Student: The target is a ribosomal protein/NADH dehydrogenase domain-containing protein from Mucor.

Its sequence is: MSALKSQLKGLKELRLQFCQTSPSSSGLRDFVAKNYISIKQANPELPILVREASGIEARAFARFDKGVERKVILQNASAQEIENTLAQLTKSA

The starting nanobody is: EVQLVESGGGLVQTGDSLRLSCAASGSISIFDPRAWFRQAPGKQRELVARVIFAGKPTYADFAKVRFTISRDTAKQTVYLQMSSLRPEDTAVYYCAVLRDSRWYWGQGTQVTVSS

The predicted pose of the binder on its target:
């Protein structure tokens, strides 16, 4: 079970953005389709904002206390790379 | 403040190989994309290769076969392995990091490939 399906301590918001059709976003699209419900069940108070836009690079933002935000590009990443990366991105300092 | 220092440039012959290194210091995130660009005299600066935290590197068409970008995250260092060098590869090679939608550049290292 990935760290993302446990309580994500200190995380205030997760934003996931990708192109609805491009192959370069397929990893993040697939990740969201498979994992959104489980992450939300483990973190019912966490806003998880999913946005599709034509032509954008796949990316994620994690927001924490004190206005701290981290961003990562996920273009052409596999679903497994995305899971590992988001676990690192959302880890509290 | 971010500081990028390129090394490994020089004068080489057609067909030779060369490895460029870029050490970064200061406040950079492991999630920030890193890249190599190059600029030949009288030409615009162009992307050679980009590496991101997760996923495969991106290469310009001229670099796909002959050049390899890699990174050592622990040392905040990126490399550009160049093989089968040609005179048209002659340029100043710049290391770059993308932060807040802006590229930040090093001072560059000269690569000169003679016939």
């Amino acid at each position: 079970m990935s760290a993302l399906k446990s309580q994500l301590k200190g995380l205030k918001e997760l934003r996931l953005q990708f192109c609805q059709t491009s192959p370069s976003s397929s990893g993040l699209r697939d990740f969201v389709a498979k994992n959104y419900i489980s992450i939300k069940q483990a973190n019912p108070e966490l806003p998880i904002l999913v946005r599709e836009a034509s032509g954008i690079e796949a990316r994620a933002f994690a927001r924490f206390d004190k206005g701290v935000e981290r961003k990562v590009i996920l273009q052409n990443a596999s679903a497994q790379e995305i899971e590992n990366t988001l676990a690192q991105l959302t880890k509290s300092a | 403040e971010v500081q990028l220092v390129e090394s490994g440039g020089g004068l080489v012959q057609t067909g030779d190989s060369l490895r460029l290194s870029c050490a970064a210091s200061g406040s950079i995130s492991i999630f920030d994309p890193r890249a190599w660009f190059r600029q030949a005299p009288g030409k615009q600066r162009e992307l050679v290769a980009r590496v991101i935290f997760a996923g495969k590197p991106t290469y310009a068409d001229f670099a796909k076969v002959r050049f390899t970008i890699s990174r050592d995250t622990a040392k905040q260092t990126v490399y550009l392995q160049m093989s089968s060098l040609r005179p048209e590869d002659t340029a100043v090679y710049y290391c770059a990091v993308l932060r807040d939608s802006r590229w930040y550049w090093g001072q560059g290292t000269q690569v000169t490939v003679s016939s």

Every structure and binding effect here is a computer prediction, not a measurement.

In the first round, what does K56→T in the binder's CDR2 loop do?

Tutor: It is predicted to be harmful. K56 has no steady contact with the target, and threonine only grazes the target's N76. Meanwhile, the binder's A54 stops packing against T85, on a target helix, so the mutation may cost more nearby than it gains. The starting design remains the current lead.

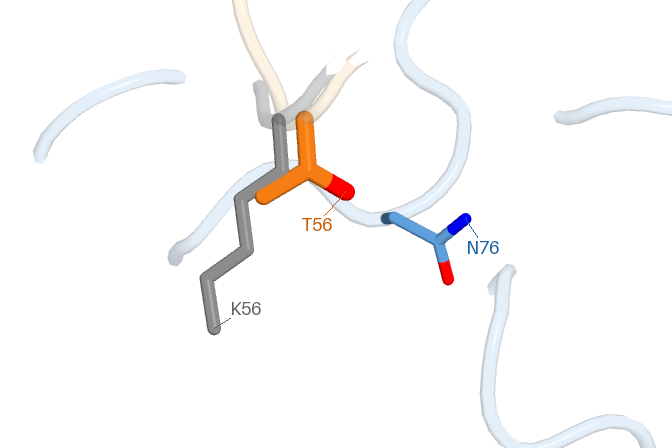
K56→T is shown near target N76, with the old side chain gray, the new one orange and the target's residues blue. Only one of the repeated predictions is pictured each time, with dashes for its possible hydrogen bonds; only those that persist from model to model count as bonds in the text.

Student: What about A54→H, in the same loop?

Tutor: That is predicted to be very harmful. Alanine rests its methyl group against the target's T85, but with histidine the binder can no longer be placed on the target with confidence. A ring may simply not fit here.

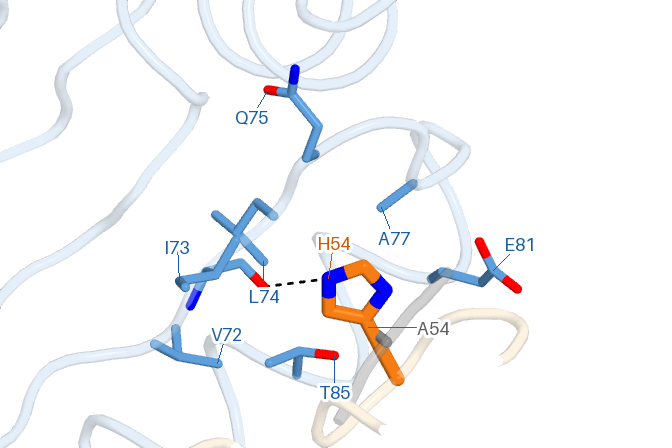
A54→H is shown with target residues including Q75, A77, E81 and T85.

Student: Suppose A54→G comes together with G55→D next door.

Tutor: The pair is predicted to be strongly harmful, and no reliable binding arrangement emerges. Glycine removes the methyl that meets target T85. The original G55 lightly brushes the target's Q75, N76, A77 and E81, so aspartate could crowd that stretch or repel the acidic E81. Either mutation could be responsible.

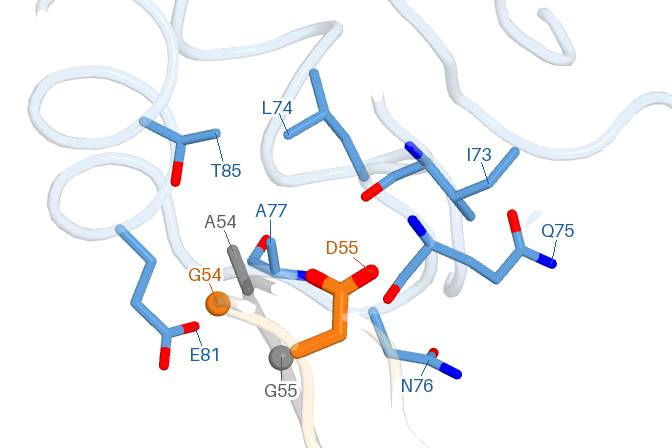
A54→G and G55→D are laid onto the earlier design's pose, near target Q75, N76, A77, E81 and T85.

Student: How do R50→N and G55→T, both in CDR2, fare?

Tutor: They are predicted to be very harmful. The binder's R50 forms a salt bridge with E57 in a target loop, which a short, neutral asparagine cannot reproduce. Threonine also adds a branched side chain where glycine lies close to the target. The variant has no dependable placement, and the two effects can't be separated.

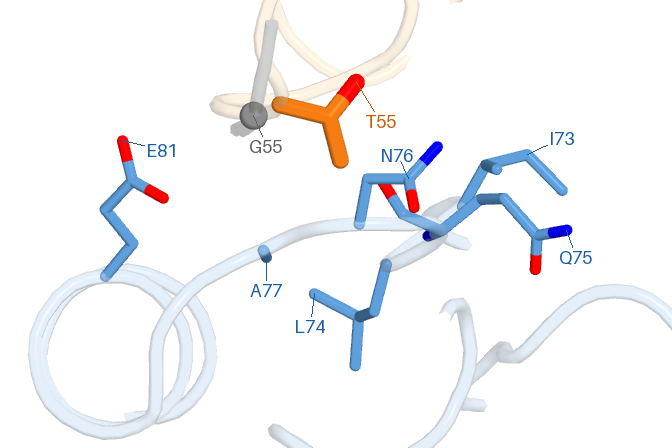
G55→T is laid onto the earlier design's pose, beside target Q75, N76, A77 and E81.

Student: And making two CDR2 side chains smaller, with I52→V and F53→S?

Tutor: This round is predicted to be severely harmful. The binder's I52 lies against I73 on a target strand, while F53 spans the strand's V72 and the helical T85 and Q88. With valine and serine, the binding position becomes uncertain, plausibly because so much nonpolar surface disappears at once.

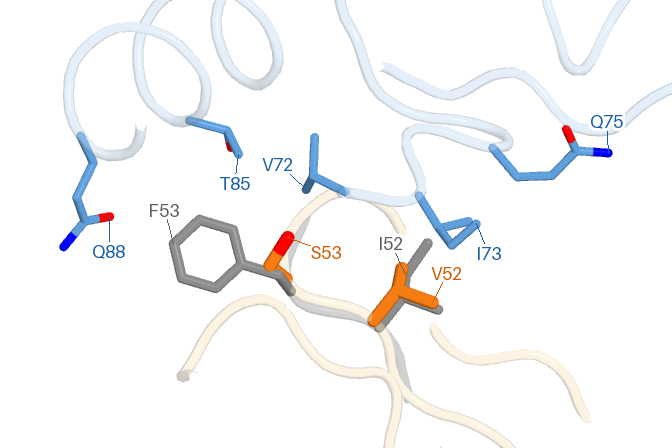
I52→V and F53→S appear with target V72, I73, Q75, T85 and Q88.

Student: What happens in CDR1 with I30→H and F31→I?

Tutor: Together they are predicted to be very harmful. I30 only skims the target's Q88, whereas F31 nestles against target V72, Q88 and L89. No convincing complex forms in the prediction. Losing the phenyl ring from that largely hydrophobic patch is a reasonable suspect, though histidine may contribute.

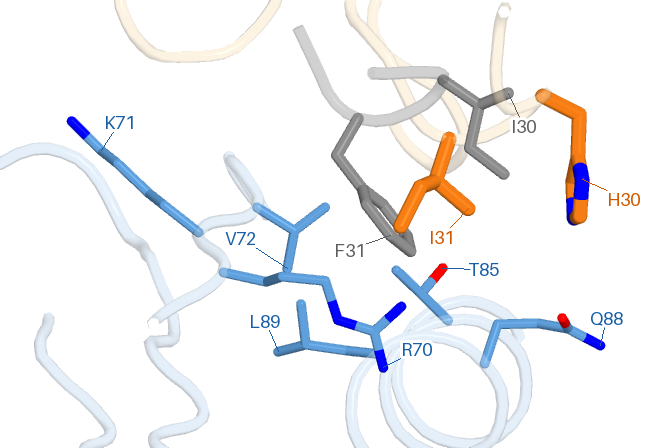
I30→H and F31→I appear with target residues including V72, Q88 and L89.

Student: R50→K keeps the positive charge in CDR2. How does it do?

Tutor: It is predicted to be highly harmful. Arginine pairs with the target's E57, but the lysine variant finds no trustworthy placement. Charge alone seems insufficient. Arginine reaches farther, and its flat guanidinium group can offer a carboxylate paired hydrogen bonds, which may be what this site needs.

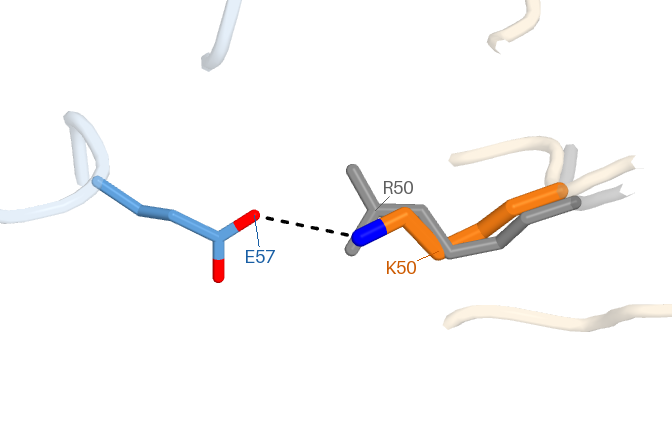
R50→K is shown with target E57.

Student: What about two prolines in CDR2, A54→P and G55→P?

Tutor: These are predicted to be very harmful. In the current lead, A54 meets target T85 and G55 skirts the target loop around N76. With the prolines, the binder's position is unresolved. Proline restricts the backbone and removes its amide hydrogen, so either mutation might distort this part of CDR2.

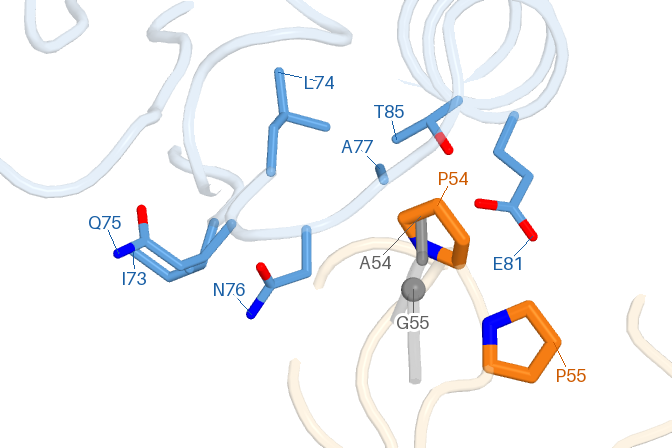
A54→P and G55→P appear with target residues including Q75, N76, E81 and T85.

Student: And P33→M in CDR1 with F53→Y in CDR2?

Tutor: The combination is predicted to be strongly harmful. P33 has a glancing contact with target I73, and F53 sits against target V72, T85 and Q88. The variant yields no reliable complex. Replacing proline might loosen CDR1, or tyrosine's hydroxyl might be hard to accommodate, but this round can't tell us which.

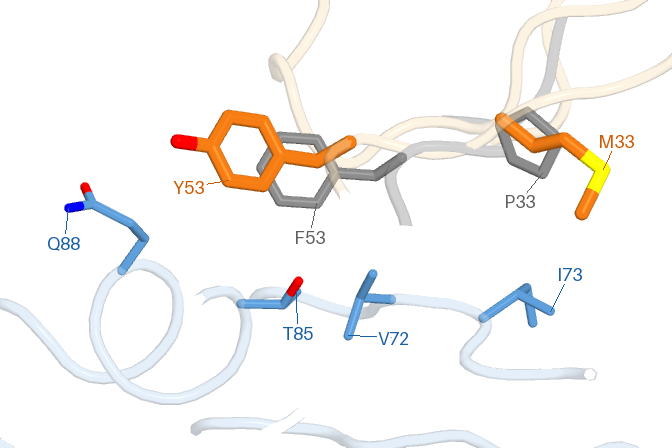
P33→M and F53→Y are shown with target V72, I73, T85 and Q88.

Student: What does I52→L in CDR2 do?

Tutor: It is predicted to be very helpful, and this variant becomes the current lead. Both side chains pack against the target's I73, and the binder's A54 actually loses its packing against target T85, so the contacts don't explain the gain. Leucine is the same size as isoleucine but branches farther from the backbone, which may let it settle more comfortably against the strand.

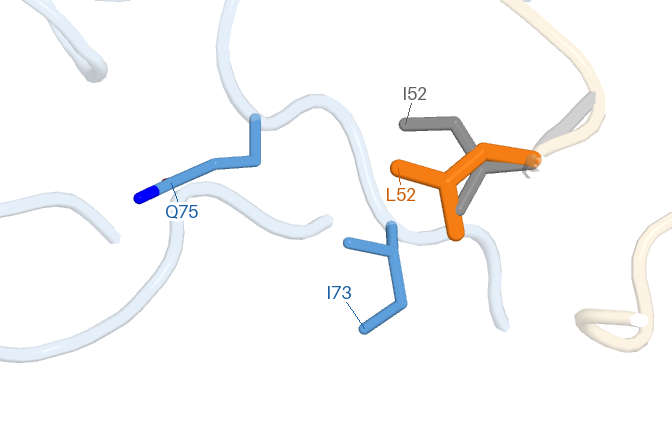
I52→L is shown with target I73 and Q75.

Student: With L52 carried forward, how does A54→S fare?

Tutor: Serine is predicted to be very harmful. A54 now only brushes the target's Q75, A77, E81 and T85, yet adding a hydroxyl leaves the binder without a credible placement. Taken with histidine, this suggests that the position tolerates little extra bulk or polarity.

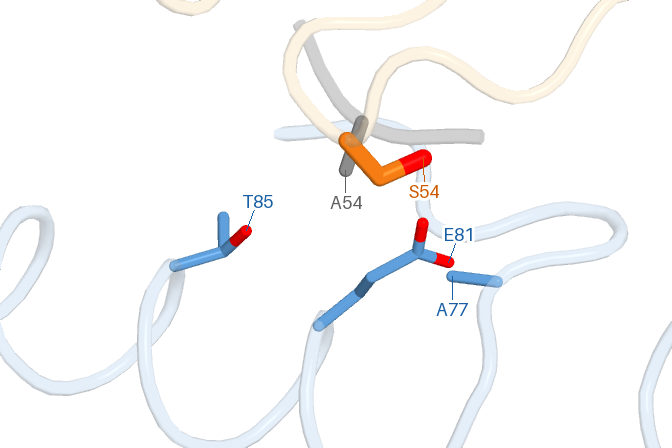
A54→S appears beside target A77, E81 and T85.

Student: What if K56→T is made again, now alongside L52?

Tutor: This time it is predicted to be harmless, leaving things about the same, and it isn't kept. As before, lysine has no steady partner and threonine just reaches target N76. The packing between binder A54 and target T85 is already gone, which may be why the mutation no longer carries a cost.

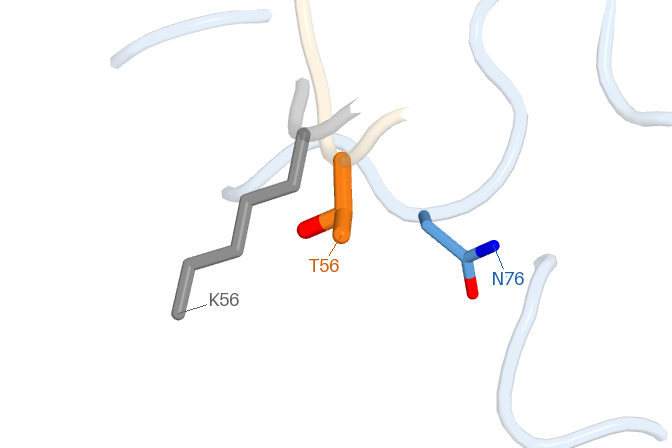
K56→T is shown beside target N76.

Student: And a larger hydrophobic residue in CDR2, L52→F?

Tutor: That is predicted to be severely harmful, so leucine stays. Phenylalanine still lies against target I73, but the salt bridge between binder R50 and target E57 is lost. The ring may shift the loop enough to separate the charges. A mutation can keep its own contact while disrupting a neighbor's.

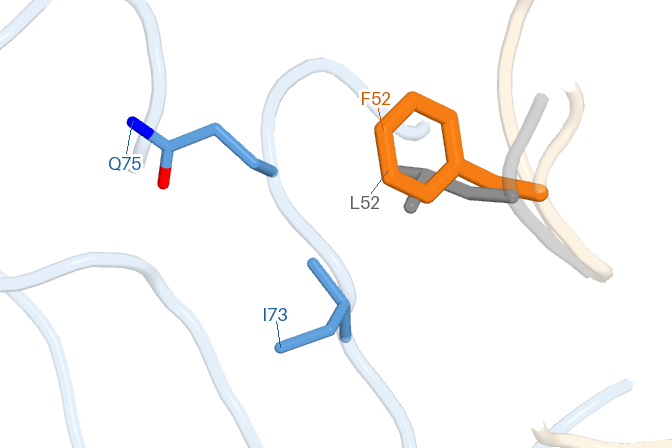
L52→F appears with target I73 and Q75.

Student: What comes of replacing a phenylalanine in both CDR1 and CDR2, with F31→I and F53→Q?

Tutor: The result is predicted to be very harmful. In the current lead, F31 covers target V72, Q88 and L89, and F53 leans on target T85 and Q88. Without them, the binding arrangement is uncertain. F31→I has now appeared in two damaging pairs, which casts suspicion on it without isolating it.

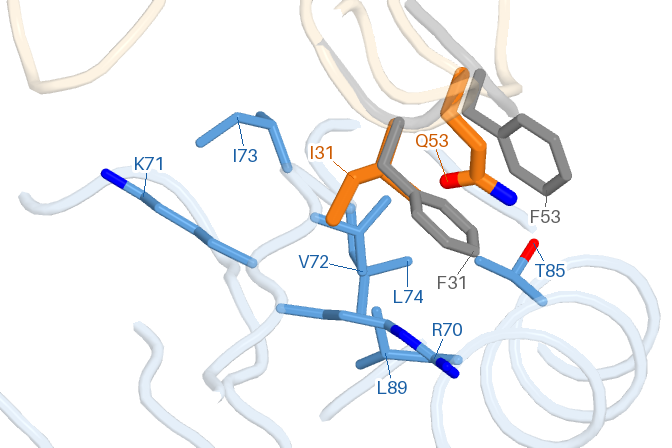
F31→I and F53→Q are laid onto the earlier design's pose, near target residues including V72, T85 and L89.

Student: How about R50→Y in CDR2?

Tutor: Tyrosine is predicted to be highly harmful. The salt bridge to the target's E57 disappears, and no steady contact replaces it. A tyrosine hydroxyl can donate a hydrogen bond in principle, but it brings no positive charge to complement glutamate.

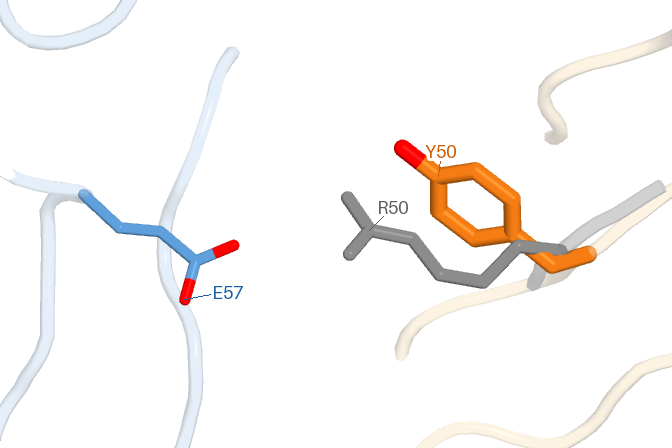
R50→Y is shown with target E57.

Student: And R50→W?

Tutor: It too is predicted to be very harmful. Where arginine bridges to target E57, tryptophan leaves the whole binder without a clear position. Its rigid, neutral ring presumably supplies neither the charge nor the geometry of arginine.

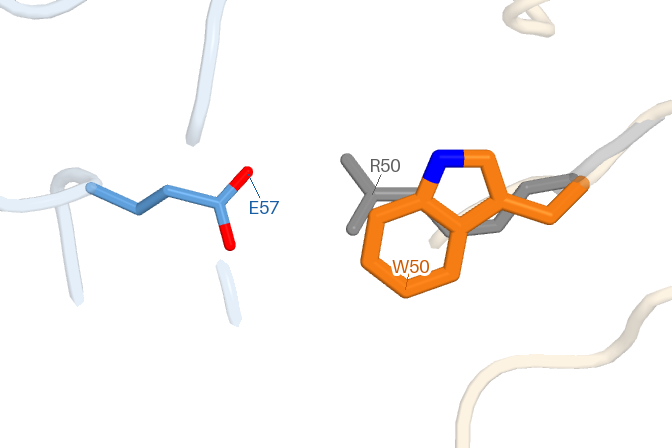
R50→W is laid onto the earlier design's pose, next to target E57.

Student: What does R50→N do when paired with F53→V?

Tutor: This pairing is predicted to be strongly harmful, with no dependable complex. It removes the charge facing target E57 and shrinks the side chain against target T85 and Q88. Given the single mutations at binder position 50, losing arginine could be enough, so we learn little about valine.

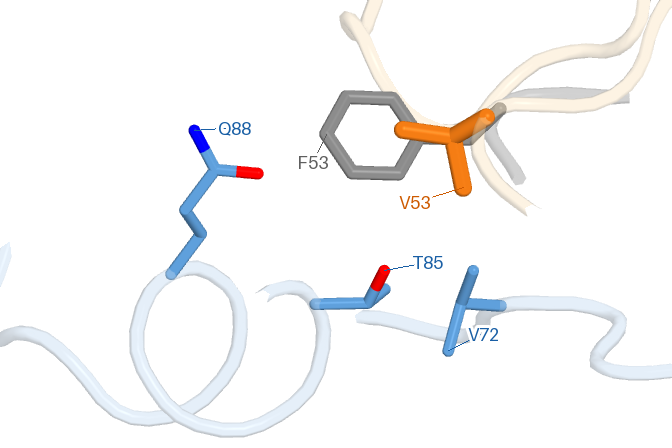
F53→V appears with target V72, T85 and Q88.

Student: What about F53→I in CDR2 with R99→Q in CDR3?

Tutor: The pair is predicted to be helpful, and both mutations join the current lead. Phenylalanine packs against target T85 and Q88, whereas isoleucine only grazes those two and V72. However, the binder's A54 now packs against target E81, so the smaller side chain may let CDR2 settle differently. Neither arginine nor glutamine at binder position 99 has a steady target contact, but removing a charge could matter indirectly. Neither mutation can take the credit alone.

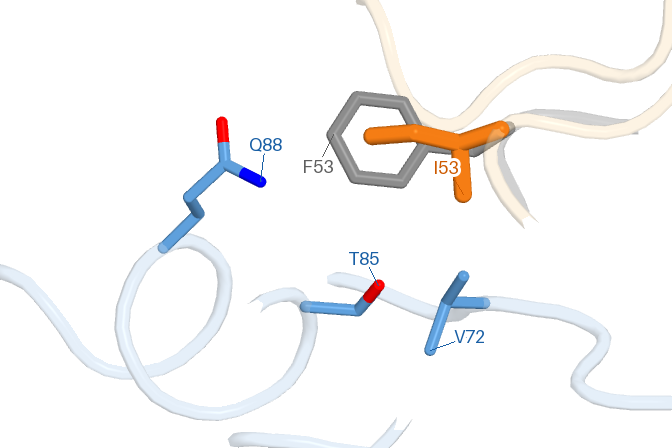
F53→I is shown with target V72, T85 and Q88.

Student: On that design, what does F31→W in CDR1 do?

Tutor: It is predicted to be very harmful, so F31 stays. Phenylalanine now fits against the target's V72, T85, Q88 and L89, while the tryptophan variant can't be confidently positioned. This patch between strand and helix may suit the size and shape of a phenyl ring better than a larger indole.

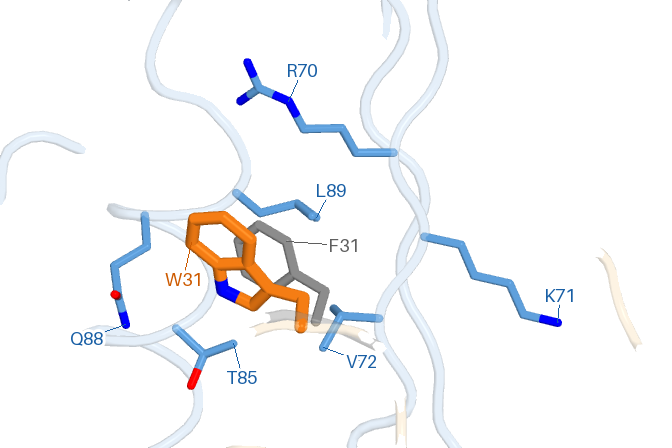
F31→W is laid onto the earlier design's pose, with target residues including V72, T85, Q88 and L89.

Student: Which design is best overall?

Tutor: The one carrying I52→L, F53→I and R99→Q. Together these are predicted to be very helpful relative to the start, although confidence in the modelled interface is only moderate.

Its sequence is: EVQLVESGGGLVQTGDSLRLSCAASGSISIFDPRAWFRQAPGKQRELVARVLIAGKPTYADFAKVRFTISRDTAKQTVYLQMSSLRPEDTAVYYCAVLQDSRWYWGQGTQVTVSS

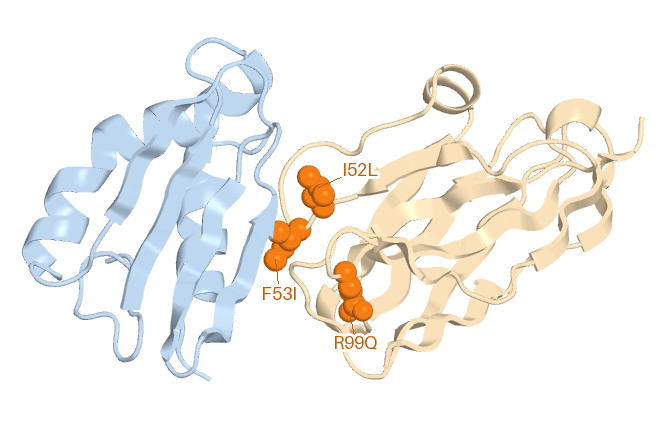
The final complex shows the target in pale blue and the binder in pale orange, with the side chains from I52→L, F53→I and R99→Q as orange spheres.

Student: So what does this target want from a binder?

Tutor: The predictions favor an interface carried by binder positions 31, 50, 52 and 54. They favor phenylalanine at 31 against the target's V72, T85, Q88 and L89, and arginine at 50 for the salt bridge to target E57. At 52, leucine suits target I73 better than isoleucine or phenylalanine does, and at 54 a small alanine fits against target E81. Binder position 53 need not be aromatic, since isoleucine serves, at least alongside Q99.

They argue against replacing R50, even with lysine, against larger side chains at 31 or 52, and against added bulk or polarity at 54. Keeping the binder's G55 and avoiding polar residues at 53 also look prudent, though that evidence comes only from paired mutations.